The target is a YlbF family regulator from Eubacteriales.

Target sequence: MRQVINESKQLNEHIRASEEYRTYLRTKQALLENEELSRHLQEFRAKNYELQNRQGVNPYDEMIELTREYDELLHNSVVSDFLQAEQQICKLLQRVFDSIAEGLEFDYINE

Starting nanobody, numbered sequentially rather than by an antibody scheme: QVQLQESGGGLVQAGGSLKLSCTASGLLSFIKLMGWFRQIARKKREFVASINLKSGTTNYLDSVKGRFIISRDDAKNTLYLQMNSLKPEDTAVYYCAAALNLYGPLDPNWYDYWGQGTQVTVSS

In silico complex, binder last:
């Protein structure tokens, strides 16, 4: 048990040192230093979340209009750099978790 | 590593039907959105349909709404696209895609994983 926990702490250190995580932190800081862009992105995320969780209706036309309304924001370099960096760190974490879970069998939980 | 593999493409006459399948493997618990895109040679990938894996909310391209139905089988980790009333303009390579985010279903750049594609050809 102790060795497994020590290796997991070392893995965390490697993740924190990764280019993906450092880019995420740098782009996040740049975004947060611009309060107007941060507020505008939060507004977009709230509207986007609502549309993607709407029940019983095909929201395609509304998604097209939302995309047009926020096109300039989403192509702003500070916002775009942050969103791309966030995407990449999430992808890194997914791959890490996939590697950790490989070959482990927990079938009794579902039976 | 998440992997997606499409199947079910082929040649069909106009007015016919096909059902595409996309089998996903790997650690899938972080995937929030899955969808289908299509590509005619040398054009950009066009959004066809998507499904939010948590809420079940679906989104369809207007030209396929009412003809195409996206669905999933969680027990088999398989995404489906039922294509009915097919037209020659539906001829394309169809791609399955998955995203770790909900930034938007329409932009292929927000999808993190892609299948290799399956050809659908609709003859007159």
């Amino acid at each position: 048990m102790r060795q497994v926990i020590n290796e997991s702490k070392q893995l965390n250190e490697h993740i924190r040192a990764s280019e993906e995580y450092r880019t995420y932190l740098r782009t996040k800081q740049a975004l947060l230093e611009n309060e107007e862009l941060s507020r505008h992105l939060q507004e977009f995320r709230a509207k986007n979340y609502e549309l993607q969780n709407r029940q019983g209706v095909n929201p395609y036309d509304e998604m097209i209009e939302l995309t047009r309304e926020y096109d300039e924001l989403l192509h702003n370099s500070v916002v775009s750099d942050f969103l791309q960096a966030e995407q990449q760190i999430c992808k890194l974490l997914q791959r890490v978790f996939d590697s950790i879970a490989e070959g482990l069998e927990f079938d009794y939980i579902n039976e | 590593q998440v992997q997606l593999q499409e199947s079910g493409g082929g040649l069909v006459q106009a007015g016919g039907s096909l059902k595409l399948s996309c089998t996903a493997s790997g650690l899938l618990s972080f995937i929030k959105l899955m969808g289908w895109f299509r590509q005619i040679a040398r054009k950009k990938r066009e959004f066809v349909a998507s499904i939010n894996l948590k809420s079940g909310t679906t989104n369809y391209l207007d030209s396929v709404k009412g003809r195409f139905i996206i669905s999933r089988d969680d027990a088999k980790n398989t995404l489906y696209l039922q294509m009915n009333s097919l037209k020659p303009e539906d001829t394309a390579v169809y791609y399955c895609a998955a995203a770790l985010n909900l930034y938007g279903p329409l932009d292929p750049n927000w999808y993190d994983y892609w299948g290799q594609g399956t050809q659908v050809t609709v003859s007159s």

All structures and binding effects described here were computed, not measured.

## Mutant 1: position 30

Phe30→Asn outperformed the starting design in predicted binding and was carried forward. In CDR1, the phenylalanine had rested against target Gln94 and Phe97. Asparagine traded that packing for a hydrogen bond to Gln94, while binder Gln1 lost a backbone hydrogen bond to target Asp98. A small amide that could pair with the glutamine apparently suited this spot better than a ring.

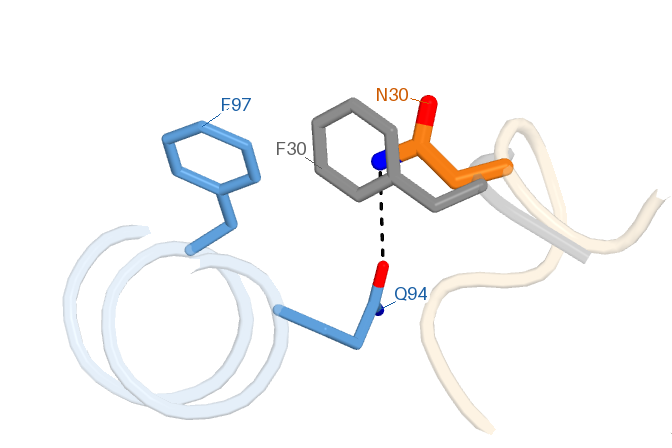
Phe30→Asn beside target Gln94 and Phe97, with the old side chain in gray, the new one in orange and target residues in blue. These views use one predicted model apiece and draw its polar contacts as dashes; some don't hold up in repeat predictions, and the text doesn't count them.

## Mutant 2: position 110

The Trp110→Glu mutant was predicted to be a far weaker binder than the best design so far and was dropped. This CDR3 tryptophan had covered target Leu83 and Gln87, with a backbone hydrogen bond to the latter. The mutant could not be placed reliably on the target, so its contacts are unknown. A charged carboxylate was plausibly a poor substitute for a broad ring over a leucine.

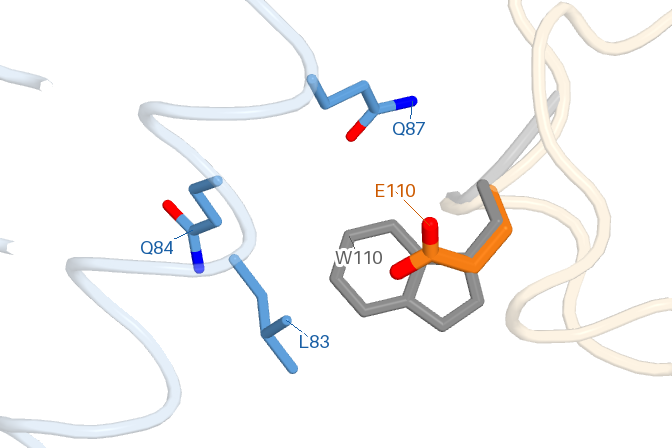
Trp110→Glu laid onto the earlier design's pose, near target Leu83, Gln84 and Gln87.

## Mutant 3: position 33

Leu33→Gln left predicted affinity about the same, and leucine stayed. Both side chains at this CDR1 position only grazed target Gln52, so there was probably little to gain or lose by changing polarity.

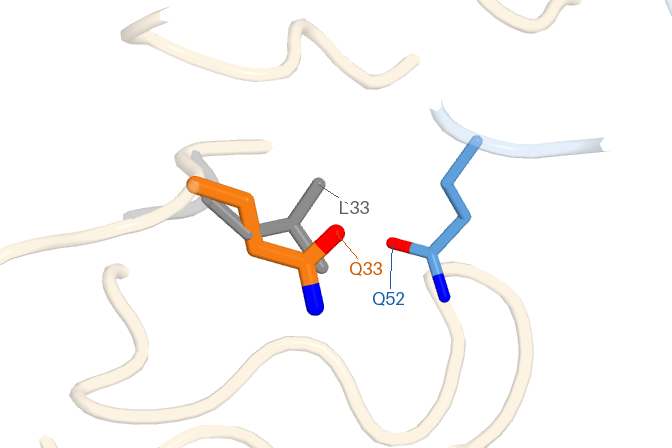
Leu33→Gln near target Gln52.

## Mutant 4: position 55

Ser55→Gln came up as roughly neutral for predicted affinity and was not kept. The CDR2 serine had hydrogen-bonded to the backbone of target Gln52 and leaned on Asn53. Glutamine retained only the Asn53 contact. Nearby, binder Asn52 gained a hydrogen bond to target Asn53 and binder Thr57 left target Pro59, so gains and losses may have cancelled.

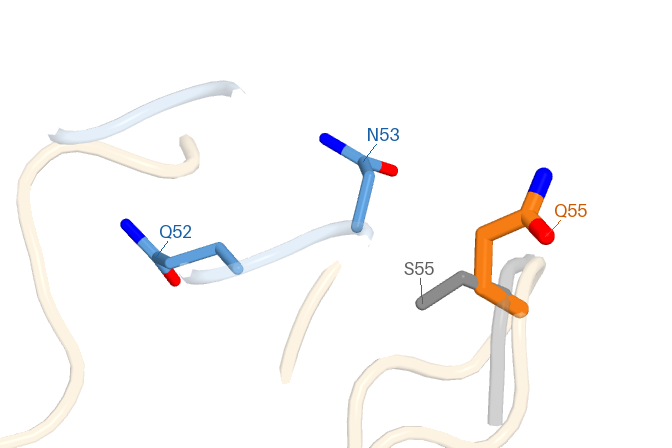
Ser55→Gln with target Gln52 and Asn53.

## Mutant 5: positions 52 and 104

Together, Asn52→Val and Gly104→Ile far outperformed the best design so far in predicted binding, and both were kept. In CDR2, valine replaced a hydrogen bond to the backbone of target Gln52 with packing against that residue. In CDR3, glycine had hardly reached target Asn48 and Gln52, whereas isoleucine settled against Phe44 and Thr67.

Binder Leu100 also gained contact with target Cys90, though binder Thr57 and Leu102 lost interactions. Filling the space beside a glycine with a hydrophobic group is an attractive explanation, but this mutant alone could not separate the edits.

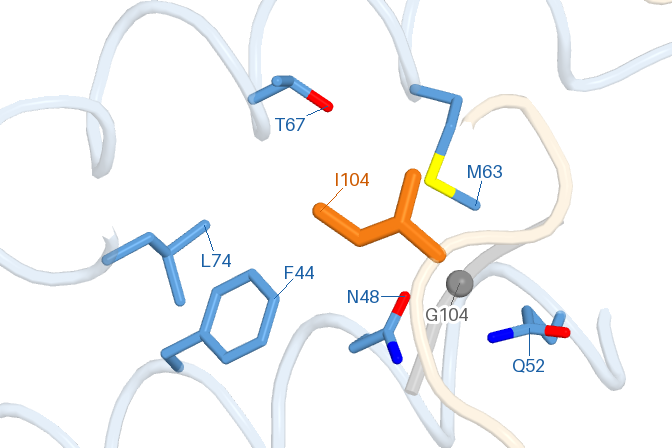
Gly104→Ile among target Phe44, Asn48, Gln52, Met63, Thr67 and Leu74.

## Mutant 6: positions 101 and 112

With Asn101→Met and Asp112→Gln, the nanobody was a weaker predicted binder than the best design so far, so neither CDR3 edit was kept. Methionine lay against target Glu86, Gln87 and Cys90, a surface asparagine had barely reached. Gln112 still hydrogen-bonded to target Gln87 but lost the backbone bond to Lys91. Binder Tyr103 also lost its backbone bond to target Asn48, gaining contacts with Arg45 and Leu83. Removing a negative charge near a lysine may have hurt, although either edit could have been responsible.

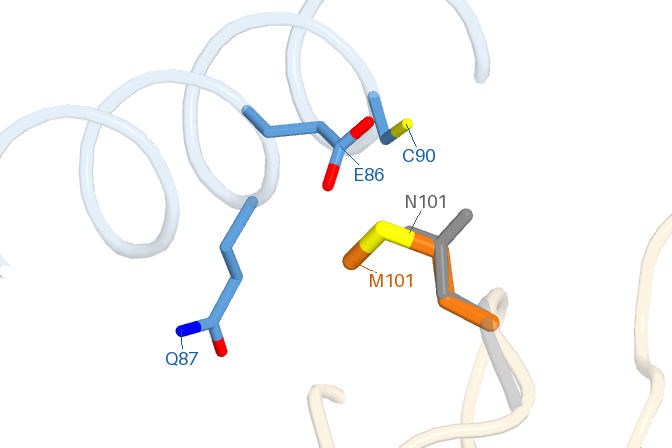
Asn101→Met with target Glu86, Gln87 and Cys90.

## Mutant 7: positions 57, 105 and 110

Combining Thr57→Val, Pro105→Phe and Trp110→Tyr severely compromised predicted affinity, and the set was discarded. Lacking threonine's hydroxyl, Val57 in CDR2 still packed against the target but lost hydrogen bonds to its Gln55 and to the backbone of Gln52 and Arg54. In CDR3, Phe105 added target Tyr60 to proline's contacts, while Tyr110 only skimmed the helix that tryptophan had covered. Both the lost bonds and the lost packing were plausible costs.

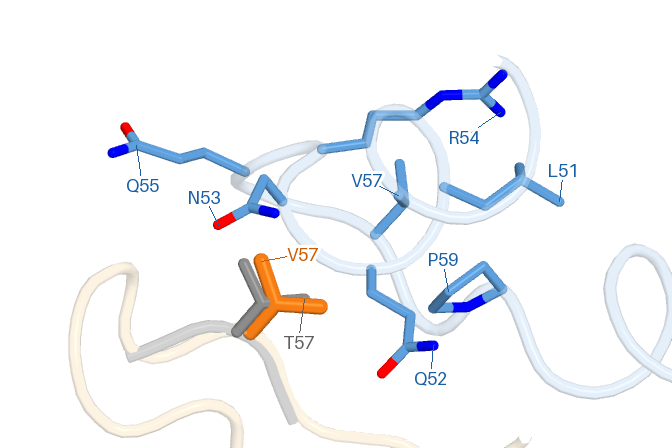
Thr57→Val beside target Gln52, Asn53, Arg54, Gln55 and Pro59.

## Mutant 8: position 106

Leu106→Arg was flagged for a large predicted affinity loss and was rejected. The CDR3 leucine had nestled against target Tyr60, Met63 and Ile64. Arginine held only Ile64, and binder Leu61 also lost contact with target Tyr60. This hydrophobic patch probably accommodated a long, charged side chain poorly.

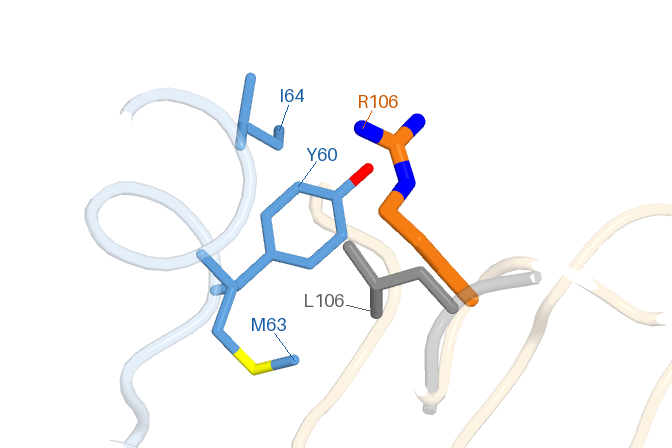
Leu106→Arg at target Tyr60, Met63 and Ile64.

## Mutant 9: position 111

Tyr111→Trp beat the best design so far in predicted binding and was carried forward. Either CDR3 ring merely brushed target Gln87, so direct contacts did not explain the gain. Elsewhere, binder Leu102 regained a backbone hydrogen bond to target Gln52 and binder Tyr103 met target Leu83, while binder Thr57 and Ile104 lost contacts with target Arg54 and Phe44, respectively. The larger ring may have acted through the loop's shape.

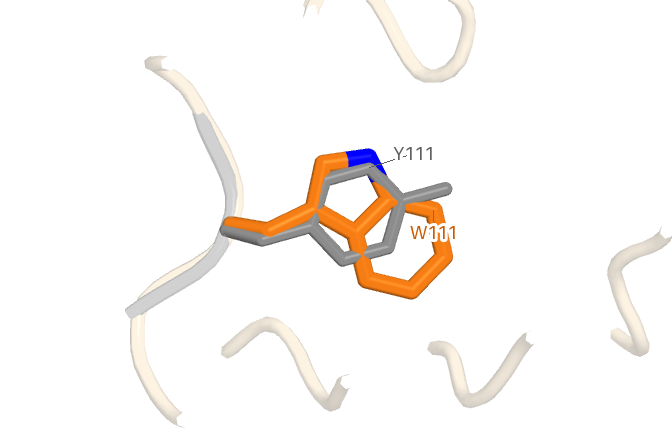
Tyr111→Trp, with no target residue close enough to be drawn.

## Mutant 10: positions 103, 104 and 109

The mutant carrying Tyr103→Ile, Ile104→Thr and Asn109→Leu was predicted to bind more weakly than the best design so far and was dropped. Tyr103 had hydrogen-bonded to target Glu86 and lain against Leu83, Glu86 and Gln87; isoleucine preserved only the backbone bond to Asn48. Thr104 gave up isoleucine's contact with target Leu74. Leu109 gained a backbone bond to target Gln87, which apparently did not offset shrinking the other two CDR3 side chains.

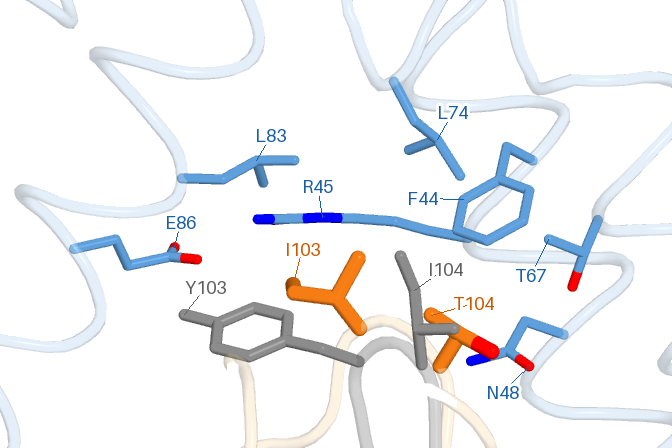
Tyr103→Ile and Ile104→Thr with target residues including Asn48, Thr67, Leu74, Leu83 and Glu86.

## Mutant 11: position 52

The reversion Val52→Asn had little effect on predicted affinity, and valine stayed. Asparagine exchanged packing on target Gln52 for the original hydrogen bond to its backbone, with some reshuffling of neighbouring contacts. Since either residue served here, Gly104→Ile was probably the main source of the gain in mutant 5.

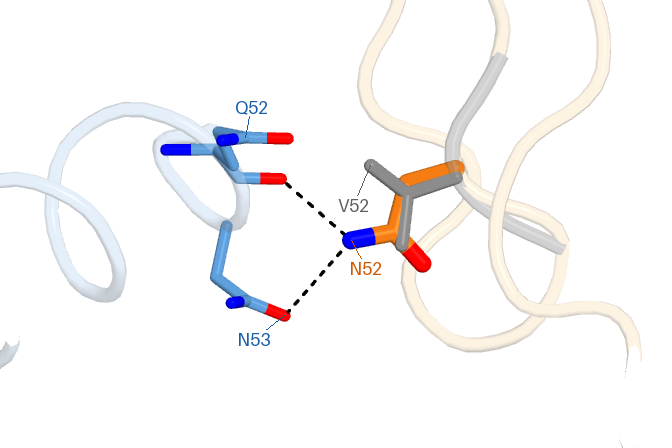
Val52→Asn beside target Gln52 and Asn53.

## Mutant 12: position 59

Asn59→Asp registered as a large loss of predicted affinity and was rejected. Both CDR2 side chains touched target Pro59, Tyr60 and Met63 and hydrogen-bonded to the backbone of that tyrosine, so the local contacts offered no explanation, though a few shifted in CDR3. Charge is one possibility: a carboxylate is costly to shield from water, and binder Asp62 already sat close to target Asp61 in this region.

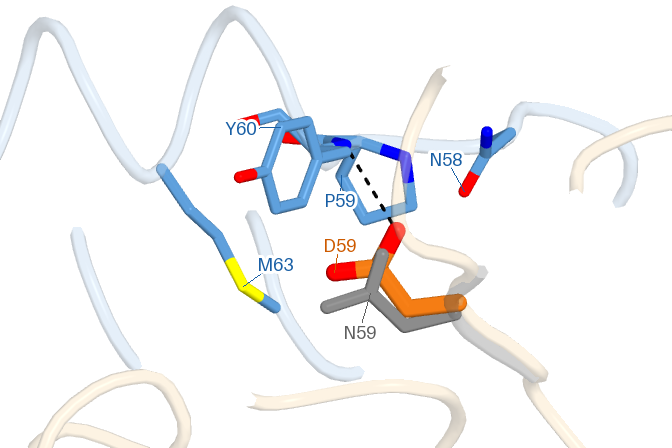
Asn59→Asp with target Asn58, Pro59, Tyr60 and Met63.

## Mutant 13: position 27

Leu27→Phe roughly matched the best design so far in predicted binding and was not adopted. This CDR1 position kept its backbone hydrogen bonds to target Gln94 and Asp98 and its packing against Phe97 and Asp98. The ring also reached target Ala101 without evident benefit, suggesting that leucine was already large enough.

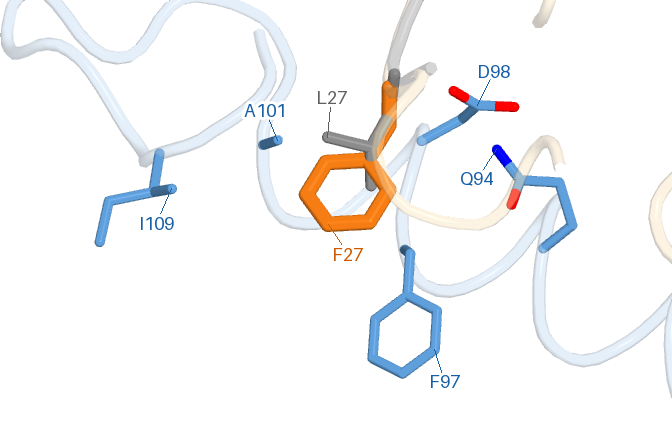
Leu27→Phe near target Gln94, Phe97, Asp98 and Ala101.

## Mutant 14: position 110

The Trp110→Lys mutant was a weaker predicted binder than the best design so far, and tryptophan stayed. Lysine made only glancing contact with target Gln87, where the ring had spanned Leu83, Gln84 and Gln87. New hydrogen bonds from binder Thr57 and Tyr103 did not make up the difference. As both charges had now fared poorly here, the likely requirement was a broad packing surface.

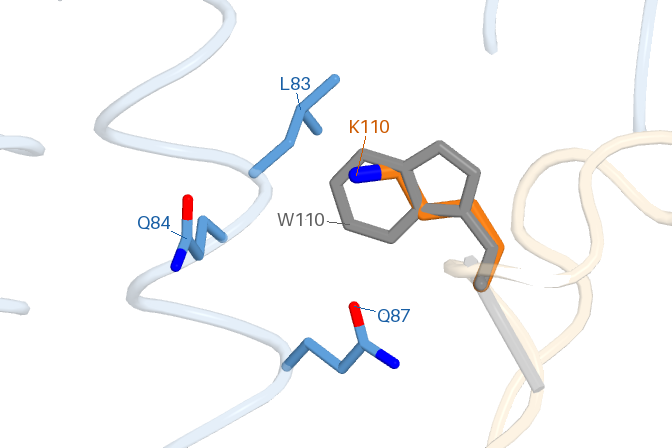
Trp110→Lys at target Leu83, Gln84 and Gln87.

## Mutant 15: positions 105, 106 and 110

Pro105→Phe, Leu106→Asn and Trp110→Tyr together left predicted affinity about unchanged and were not kept. Asn106 largely withdrew from the target's hydrophobic patch, but Phe105 covered its Tyr60, Met63 and Ile64, perhaps taking over leucine's role. Tyr110 retained packing against target Leu83 alone.

Phe105 and Tyr110 had also appeared in mutant 7, so that pair was not always harmful. The earlier loss may have come from Val57 or from crowding Phe105 beside Leu106, though the parent designs also differed.

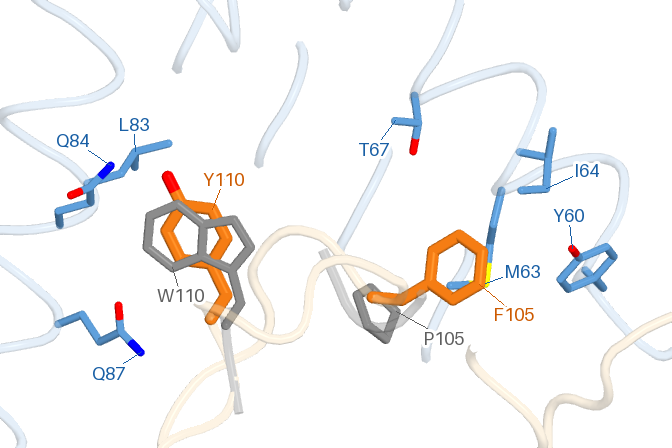
Pro105→Phe and Trp110→Tyr with target residues including Tyr60, Met63, Ile64, Leu83 and Gln87.

## Mutant 16: positions 52, 101 and 112

The set Val52→Leu, Asn101→Ser and Asp112→Glu was flagged for a predicted affinity loss and was discarded. Leu52 added contact with target Asn53, while Ser101 lost even asparagine's faint touch on target Cys90. Glu112 kept the charge and the hydrogen bond to target Gln87, but not the backbone bond to Lys91. That bond had also vanished in mutant 6, hinting that aspartate's short reach mattered, but both mutants changed position 101 too.

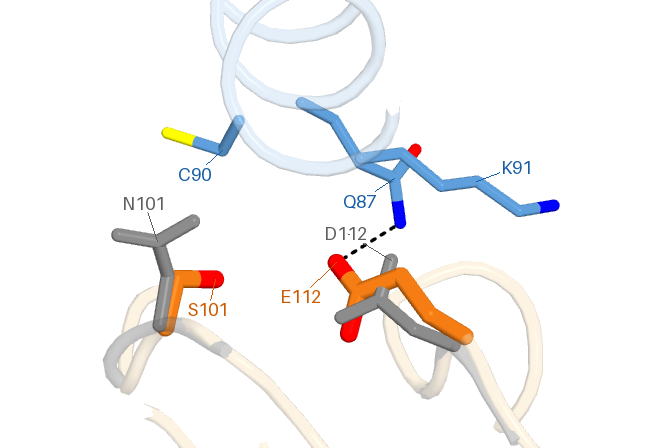
Asp112→Glu and Asn101→Ser near target Gln87, Cys90 and Lys91.

## Mutant 17: positions 55, 57 and 106

Ser55→Pro, Thr57→Ser and Leu106→Met jointly outperformed the best design so far in predicted binding, and all were kept. Pro55 replaced a hydrogen bond to target Asn53 with packing against Asn53 and Gln55, plus a backbone bond to Gln55. Ser57 hydrogen-bonded to the backbone of target Asn53 and Arg54, whereas threonine had by then only been packing. Met106 held target Tyr60 and Met63 and added Ile64. A closer CDR2 fit and fuller coverage of the patch could both have helped, but no edit was tested alone.

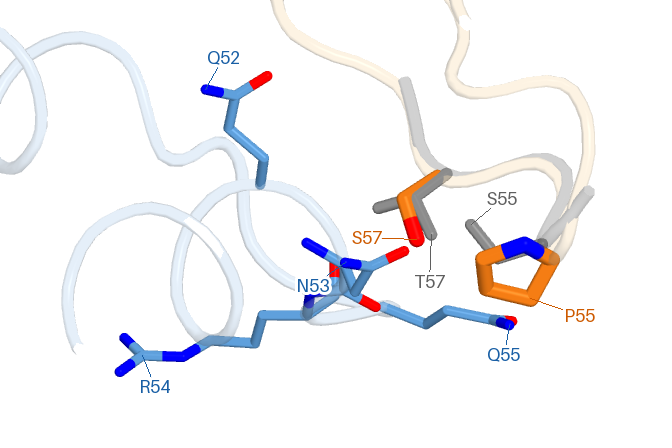
Thr57→Ser and Ser55→Pro along target Gln52, Asn53, Arg54 and Gln55.

## Mutant 18: position 109

The Asn109→Arg mutant was predicted to bind about as well as the best design so far and was not adopted. Both CDR3 residues made a backbone hydrogen bond to target Gln87, an interaction that probably depended little on the side chain.

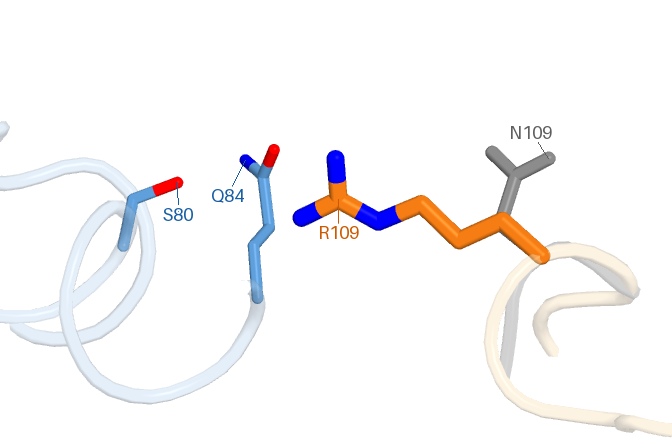
Asn109→Arg near target Ser80 and Gln84.

## The resulting design and what the predictions favor

Mutant 17 was the best overall, carrying Phe30→Asn, Asn52→Val, Ser55→Pro, Thr57→Ser, Gly104→Ile, Leu106→Met and Tyr111→Trp. Its predicted binding was far better than that of the starting nanobody, and its interface was modelled with confidence.

Final sequence: QVQLQESGGGLVQAGGSLKLSCTASGLLSNIKLMGWFRQIARKKREFVASIVLKPGSTNYLDSVKGRFIISRDDAKNTLYLQMNSLKPEDTAVYYCAAALNLYIPMDPNWWDYWGQGTQVTVSS

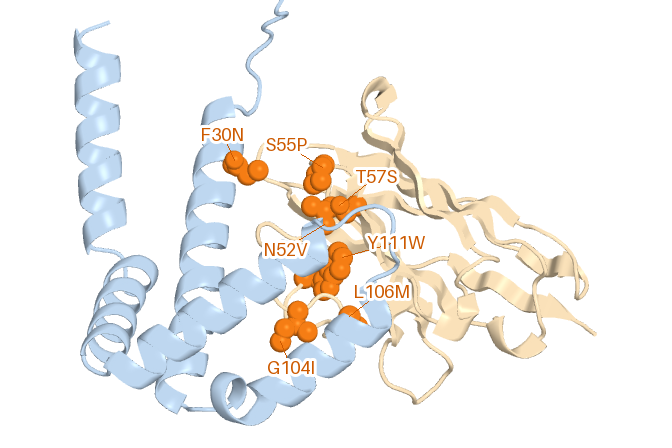
The final complex, with the target in pale blue, the binder in pale orange and side chains that differ from the start as orange spheres.

The predictions favor a CDR3 that lays substantial side chains on the target's helices. That means a broad aromatic such as Trp110 over target Leu83, Gln84 and Gln87, and hydrophobic cover such as Met106 or Leu106 over target Tyr60, Met63 and Ile64. Binder Tyr103, bonded to target Glu86, and binder Asp112, beside target Gln87 and Lys91, also look worth preserving, though both were changed only in combinations. Ile104 and Trp111 appear to benefit the binder even though neither had a steady target contact in the final model.

Outside CDR3, the predictions lean toward small, neutral hydrogen-bonding side chains: Asn30 at target Gln94, a hydroxyl at position 57 for the backbone around target Asn53 and Arg54, and Asn59 at target Tyr60. Binder positions 27, 33, 52 and 109 tolerated the single edits tried. The clearest things to avoid are an acid at binder position 59, arginine at 106 and either charge at 110.